# Side-chain changes in a helical minibinder against a YerC/YecD protein

A histidine on the target lies where both helices of the starting binder come down on its surface, its ring offering a flat face for packing and nitrogens for hydrogen bonds. The target is a TrpR-like protein, YerC/YecD, from the Patescibacteria group, and the binder is an 88-residue miniprotein. Every structure and binding outcome here comes from computation, and none from experiment.

Target sequence: MEPYKTDTPSSYPTKEAKELFEAILSLKTKEEEANFFRDLLTMAEIKEFSNRWQMVKLLMEGKPYLEIAKKLKTSTTTVARVAHWLHNGMGGYKAVADRLFPAKFHDSDVPDSYYHSGKLRGLKKPNVM

Starting binder sequence: SEAELEEIRQNYIDLSEVLADASKEYAKGQQAFSQVMELAEAGSGDALLEAEALARKLQQAMAKYQRFMARVEERREELIAEYAELAQ

Structure prediction before any mutation:
Amino acid sequence: MEPYKTDTPSSYPTKEAKELFEAILSLKTKEEEANFFRDLLTMAEIKEFSNRWQMVKLLMEGKPYLEIAKKLKTSTTTVARVAHWLHNGMGGYKAVADRLFPAKFHDSDVPDSYYHSGKLRGLKKPNVM
Amino acid sequence: SEAELEEIRQNYIDLSEVLADASKEYAKGQQAFSQVMELAEAGSGDALLEAEALARKLQQAMAKYQRFMARVEERREELIAEYAELAQ
């Protein structure tokens, strides 16, 4: 399934976008990041993008959309759009969120279809549990 | 031993098949979530609330699959290391 690739223009990322991404990757300190994004973005844009990132965090925690909308003073429609990108976008939110907020695996995460499968013998390390 | 090495190989193969199957199920979830979100954007009132409730259930199932696949991948990498160590 490739719904996100059909929703993204084939020209993306453009040469100009790649150059911007390279500039962002060159930032070395939190001060450099703050200064660069303050020069690049308006305060309204910074607030909006910061809120979107908070939505990603809360969605990764499994919070209900209504709870997230209330906490961030936005609509459930806005939260749902961020959830759409988190799960069906380019994978960028998920990759960063997994790095910054790694979720712990639990036995209840094993899908029911595999619960009695012999194919999961290697899933458990010897002498770990 | 040869038997231990073969067991590690078989576990790696089995987890690789699990990962492939789980990835397909995850992709089906992504497609379903996208369809639900399209309905939510087009709907209003009760239809919007129902679509959001379904989207939350799909998101929960997809999150469980993601954690499961991440664990399977982690074990696959560990099995490679265990094989190399035992084969020395």

That histidine is target His87. Mutations always refer to the binder, and each design is made from the running best, initially the starting sequence.

## 1. E78G

Mutation E78G is predicted to underperform the running best. Binder Glu78, on helix 2, rests against target Lys125, whereas the glycine variant has no reliable bound model. Glycine removes a negative charge beside a lysine and tends to loosen helices, and either effect could contribute.

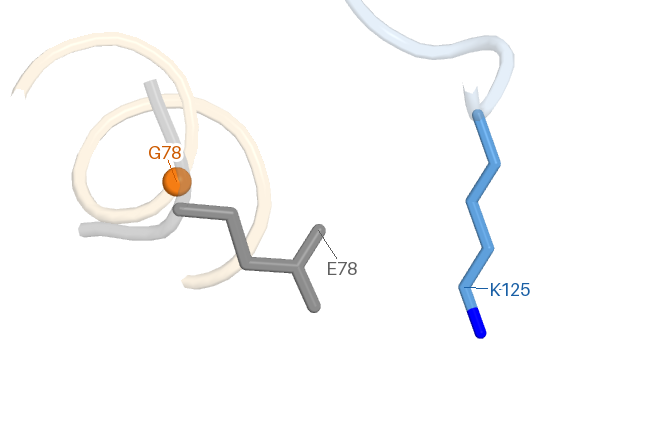
E78G beside target Lys125, with the old side chain in gray, the new residue in orange and target residues in blue. Each close-up shows one of several predicted models, with close polar atoms joined by dashes; only those that persist from model to model count as bonds in the text.

## 2. F68I

The F68I variant of the binder is expected to lose affinity. Binder Phe68, on helix 2, sits among target Phe105, Val110, Pro111, Tyr114 and Leu120. With isoleucine, the binder's placement becomes uncertain. A shorter, branched side chain probably cannot span this broad hydrophobic patch. The starting sequence remains the running best.

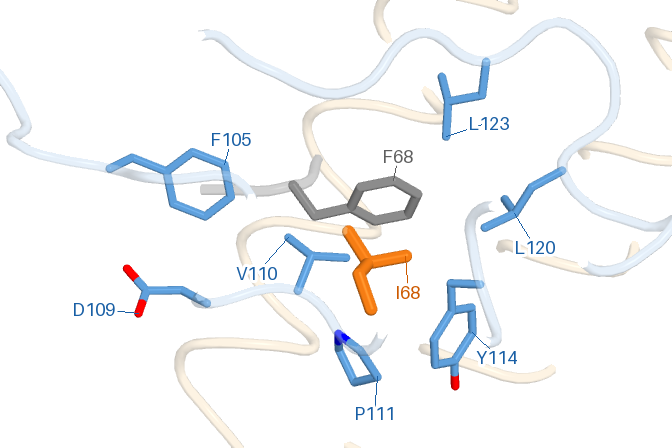
F68I among target Phe105, Val110, Pro111, Tyr114, Leu120 and Leu123.

## 3. R56D+Q59T

The predicted affinity of R56D+Q59T, set against the running best, comes out far ahead. On helix 2, binder Arg56 originally hydrogen-bonds to the backbone of target Gly62 and touches Pro64, while binder Gln59 bonds to the backbone of target Leu59 and touches His87.

Both replacements turn to target Tyr65. Asp56 bonds to its backbone and lies against it and Pro64, and Thr59 adds packing and another hydrogen bond. Elsewhere, binder Tyr26 gains a bond to target His87 and binder Glu52 engages target Thr77, though binder Arg75 loses its bond to the backbone of target Leu123. The shorter side chains may let the helix settle closer, but neither can take the credit alone. Both are carried forward.

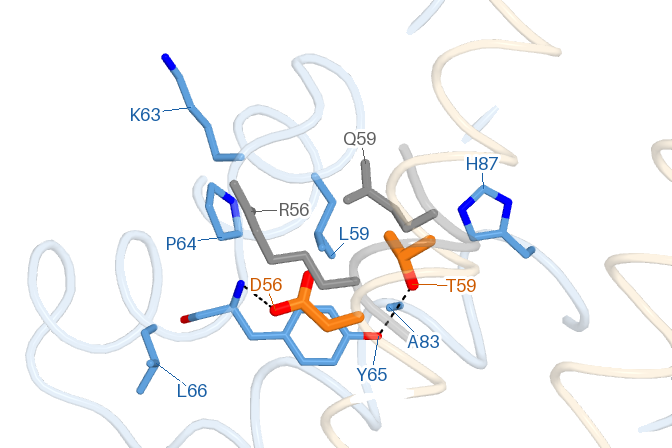
R56D+Q59T with target Leu59, Pro64, Tyr65 and His87.

## 4. D56M+T59W

The pair D56M+T59W falls short of the running best in the prediction. Binder Met56 only grazes target Tyr65, and binder Trp59 lies against target Leu59, Gly62 and His87 instead. The hydrogen bonds from binder positions 55, 56 and 59 to target Tyr65 disappear, as does the packing of binder Glu52 against target Thr77. The added bulk apparently does not make up for them.

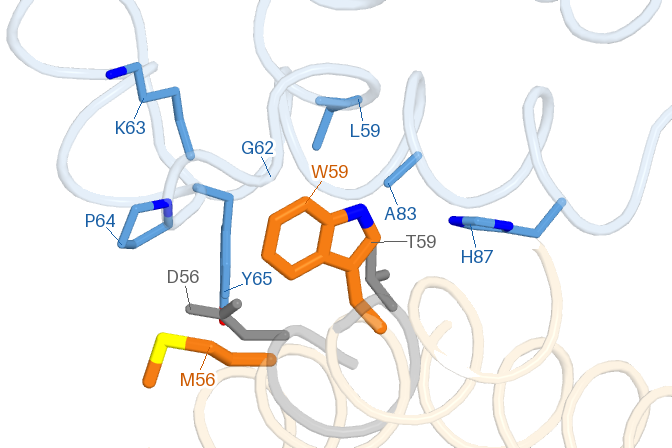
D56M+T59W with target Leu59, Gly62, Pro64, Tyr65 and His87.

## 5. D56W+R71E

The D56W+R71E variant loses a great deal of predicted affinity, and no dependable complex emerges. It gives up the hold of binder Asp56 on target Pro64 and Tyr65, and reverses the charge of binder Arg71, which lies along target Phe105 and Leu123. Either helix 2 mutation could be responsible.

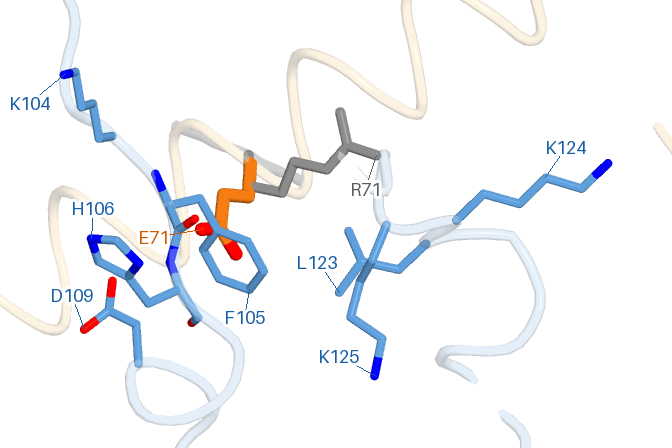
R71E, laid onto the earlier design's pose, near target Phe105, Asp109 and Leu123.

## 6. E17P

The computed affinity of E17P comes out far behind the running best. Binder Glu17, on helix 1, forms a salt bridge with target Lys119, while the variant cannot be placed with confidence. Proline removes the charge and lacks the backbone hydrogen a helix needs, so it may also distort helix 1.

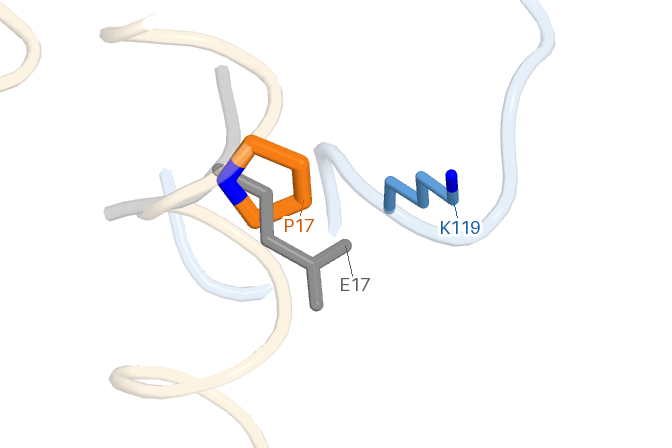
E17P opposite target Lys119.

## 7. E52D+A55L

Together, E52D+A55L are modelled as underperforming the running best. On helix 2, binder Glu52 hydrogen-bonds to target Thr76 and Thr77, but the shorter Asp52 reaches only Thr76. Binder Leu55 still touches target Tyr65, without the backbone hydrogen bond that Ala55 makes. These losses seem to outweigh new packing between binder Asp21 and target Tyr114.

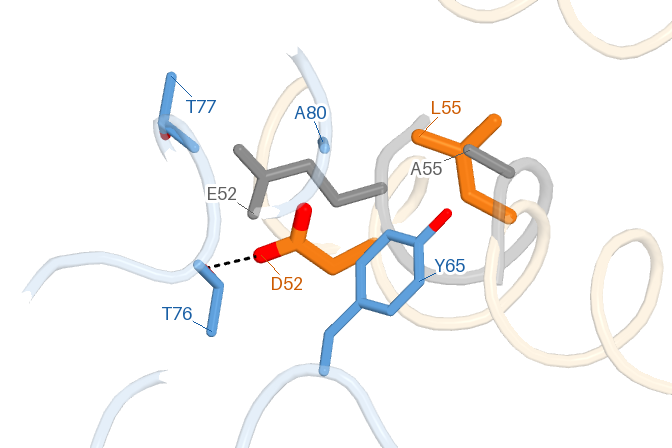
E52D+A55L with target Tyr65, Thr76, Thr77 and Ala80.

## 8. D56N+F68M

The D56N+F68M variant is predicted to lose much of its affinity, and its bound position is unresolved. Asparagine removes the charge of binder Asp56 beside the backbone of target Tyr65. Methionine puts a flexible chain where the ring of binder Phe68 meets the target's hydrophobic patch. Both changes look conservative, and their costs cannot be separated here.

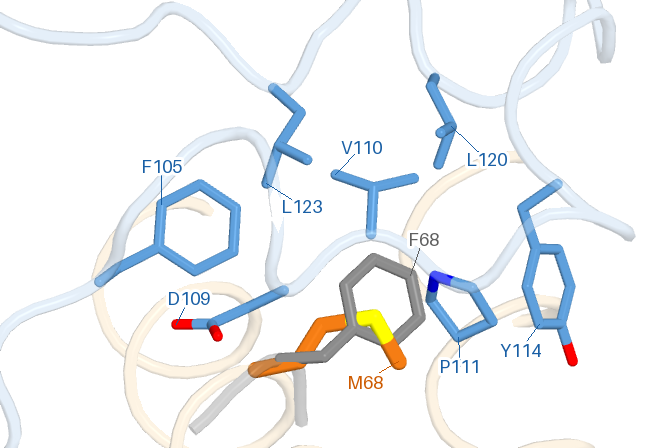
F68M, laid onto the earlier design's pose, among target Phe105, Val110, Pro111, Tyr114 and Leu120.

## 9. Q30H+A55F

Set against the running best, the modelled affinity of Q30H+A55F comes out far behind. Binder Gln30, on helix 1, bonds to the backbone of target His87 and, through its own backbone, to target Asn88. Binder Ala55 sits against target Tyr65. The variant gives no trustworthy complex, so crowding by the new rings is only a plausible explanation.

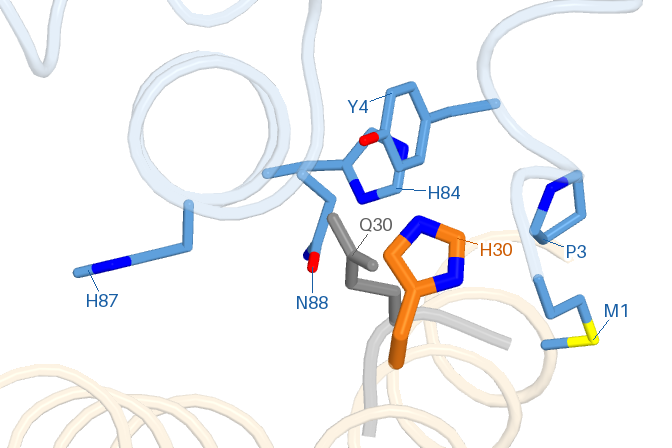
Q30H near target His84, His87 and Asn88.

## 10. E52L

Mutation E52L is predicted to outperform the running best. Binder Leu52 trades the glutamate's hydrogen bonds to target Thr76 and Thr77 for packing against both. The salt bridge from binder Glu41 to target Arg81, seen in the starting complex, also returns. Threonine has a methyl group as well as a hydroxyl, so leucine may fit here without the cost of stripping water from a charge. E52L is carried forward.

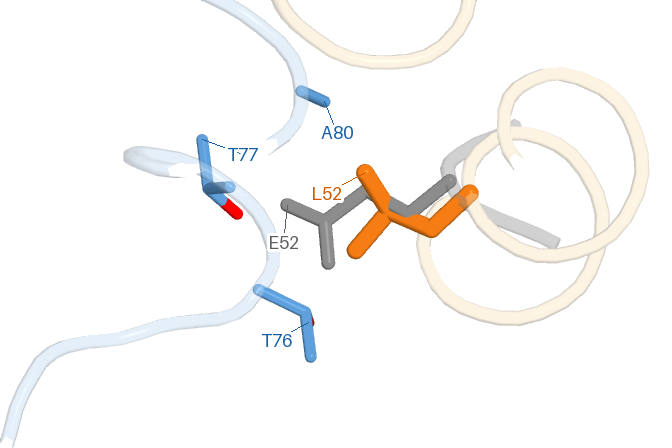
E52L with target Thr76, Thr77 and Ala80.

## 11. D56I

The D56I variant suffers a large loss of computed affinity and has no well-defined bound position. Isoleucine cannot replace the side-chain hydrogen bond from binder Asp56 to the backbone of target Tyr65. Because the mutation stands alone, it suggests that a small polar group matters here, although the branched shape may also fit poorly.

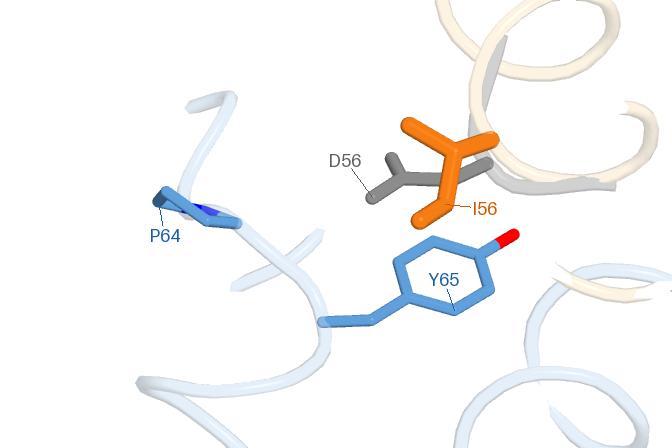
D56I beside target Pro64 and Tyr65.

## 12. D21E+A55I

The expected affinity of D21E+A55I comes out far behind the running best, with no reliable model of the complex. Binder Asp21, on helix 1, only brushes target Tyr114, whereas binder Ala55 packs and bonds with target Tyr65. Every design that enlarges position 55 fares worse, which hints at limited room, but each also carries a second mutation.

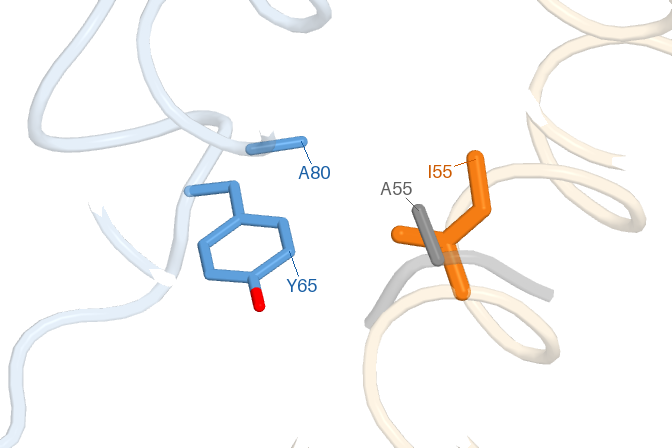
A55I with target Tyr65 and Ala80.

## 13. E41A+L52E

The pair E41A+L52E ranks below the running best in predicted binding. On helix 1, binder Ala41 touches target Met1 but gives up the salt bridge to target Arg81 and packing against Tyr4. Binder Glu52 recovers its hydrogen bonds to target Thr76 and Thr77. That reversal undoes a favorable mutation, so the separate cost of E41A is unclear.

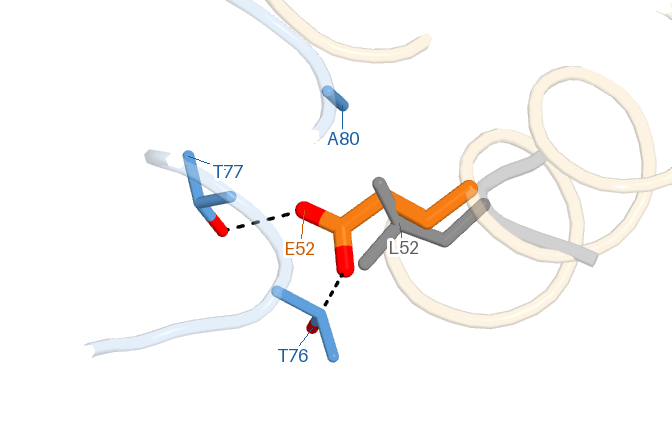
L52E with target Thr76, Thr77 and Ala80.

## 14. L15I+A40V

The L15I+A40V variant is predicted to gain affinity. Both positions lie on helix 1. Binder Leu15 rests against target Leu120 and Gly122, while Ile15 only skims target Lys119 and Leu123. Binder Ala40 has no steady partner, and Val40 just reaches target Thr77.

Binder Arg75 gains packing against target Gly122, but binder Glu41 and Leu52 lose theirs against target Tyr4 and Thr77, respectively. These contacts do not explain the gain. Both mutations are carried forward.

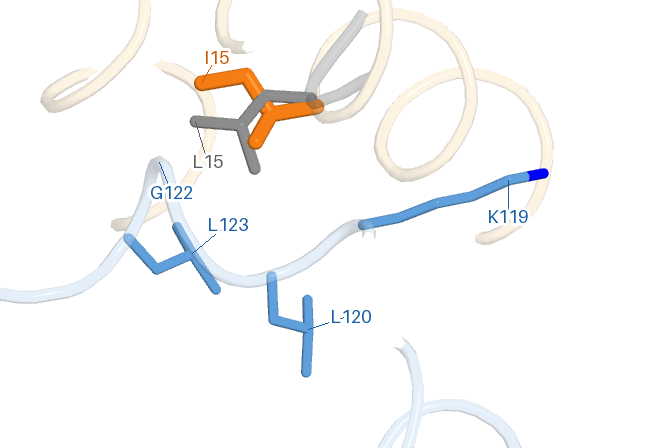
L15I near target Lys119, Leu120, Gly122 and Leu123.

## 15. R75M

The computed affinity of R75M falls far behind the running best. Binder Arg75, on helix 2, hydrogen-bonds to the backbone of target Gly122 and lies against Gly122 and Leu123. With methionine, no convincing complex is found. Methionine keeps a long nonpolar chain, so the missing charged, hydrogen-bonding tip is the likely cause.

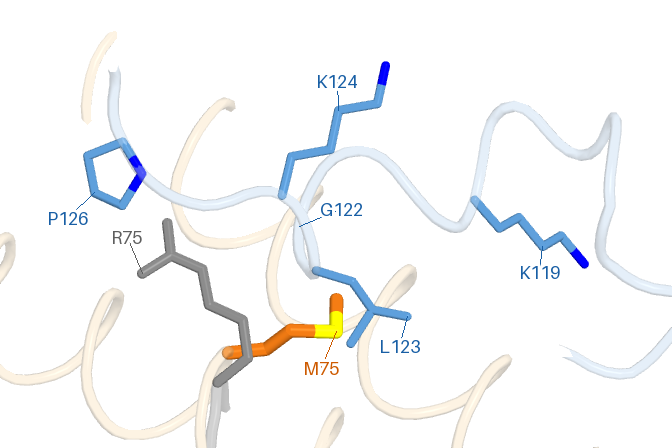
R75M, laid onto the earlier design's pose, near target Gly122 and Leu123.

## 16. V40N+Y65F

Mutations V40N+Y65F are predicted to underperform the running best by a wide margin. Binder Asn40 loses the valine's light touch on target Thr77. On helix 2, binder Phe65 keeps the tyrosine's contact with target Pro111 and adds Tyr114, and binder Ile15 gains target Leu120. The contacts do not account for so large a drop, and added packing is evidently no guarantee of improvement.

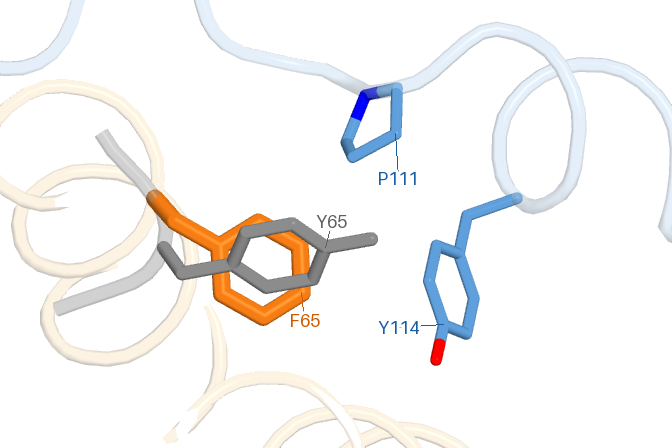
Binder mutation Y65F beside target Pro111 and Tyr114.

## 17. D21M+R71W

The D21M+R71W variant roughly keeps its predicted affinity. Binder Met21 packs against target Tyr114, which Asp21 hardly reaches. Binder Trp71 retains target Phe105 and Leu123 and adds Pro126, but loses the arginine's bond to the Leu123 backbone. Binder Ile15 gains packing against target Leu123, while binder Arg75 loses it against target Gly122. Gains and losses may cancel, and the running best is unchanged.

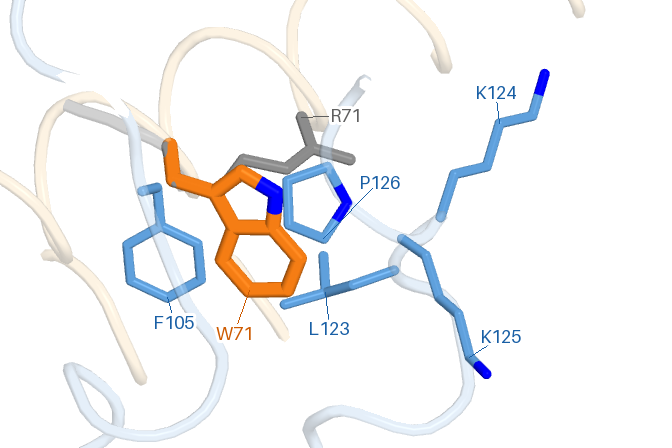
R71W with target Phe105, Leu123 and Pro126.

## 18. E41Y

The modelled affinity of E41Y, set against the running best, comes out far behind. Binder Glu41 forms a salt bridge with target Arg81, and the tyrosine variant has no dependable placement. The alanine in design 13 also removes the bridge yet still yields a complex, so the bulk of the ring may add to the cost of the lost charge.

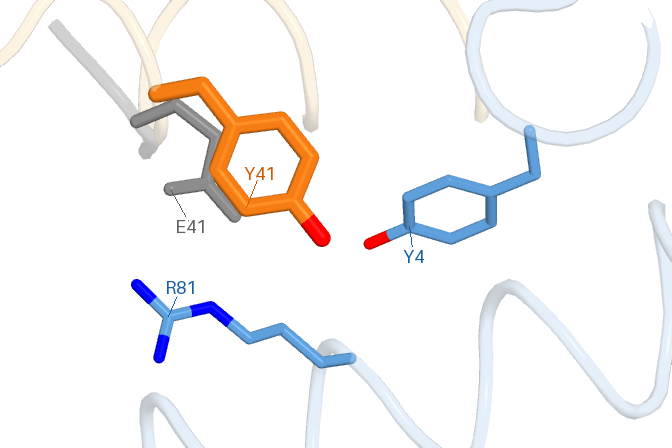
E41Y, laid onto the earlier design's pose, near target Tyr4 and Arg81.

## The overall best and what the target favors

Design 14 is the overall best. It carries L15I+A40V+E52L+R56D+Q59T and has a confidently modelled interface, with predicted binding far better than that of the start.

Final binder sequence: SEAELEEIRQNYIDISEVLADASKEYAKGQQAFSQVMELVEAGSGDALLEALALADKLTQAMAKYQRFMARVEERREELIAEYAELAQ

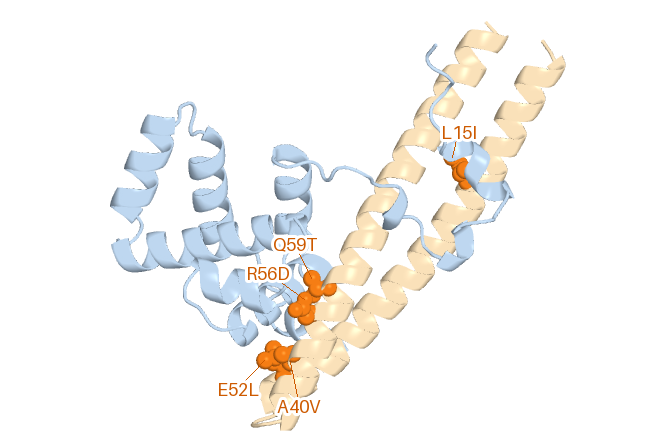
The whole final complex, with the target in pale blue, the binder in pale orange and side chains that differ from the start as orange spheres.

The predictions favor compact side chains around target Tyr65: aspartate at binder position 56, threonine at 59 and probably alanine at 55. Nearby, leucine at binder position 52 suits the target's threonines better than glutamate does. Around target His87, the best model uses binder Tyr26 and Gln30 for hydrogen bonds and binder Phe33 and Met62 for packing, though none is tested alone.

At the target's hydrophobic patch, the predictions favor the aromatic ring of binder Phe68, with binder Arg75 bonding to the adjacent target backbone. Binder position 71 tolerates tryptophan, at least alongside Met21. Glutamates at binder positions 17 and 41 complement target Lys119 and Arg81, and binder Ile15 and Val40 are favored as a pair for reasons that remain unclear.

The predictions argue against proline or glycine at the helical positions tried, bulky groups facing target Tyr65, and replacing the charged side chains at binder positions 17, 41, 56 and 75.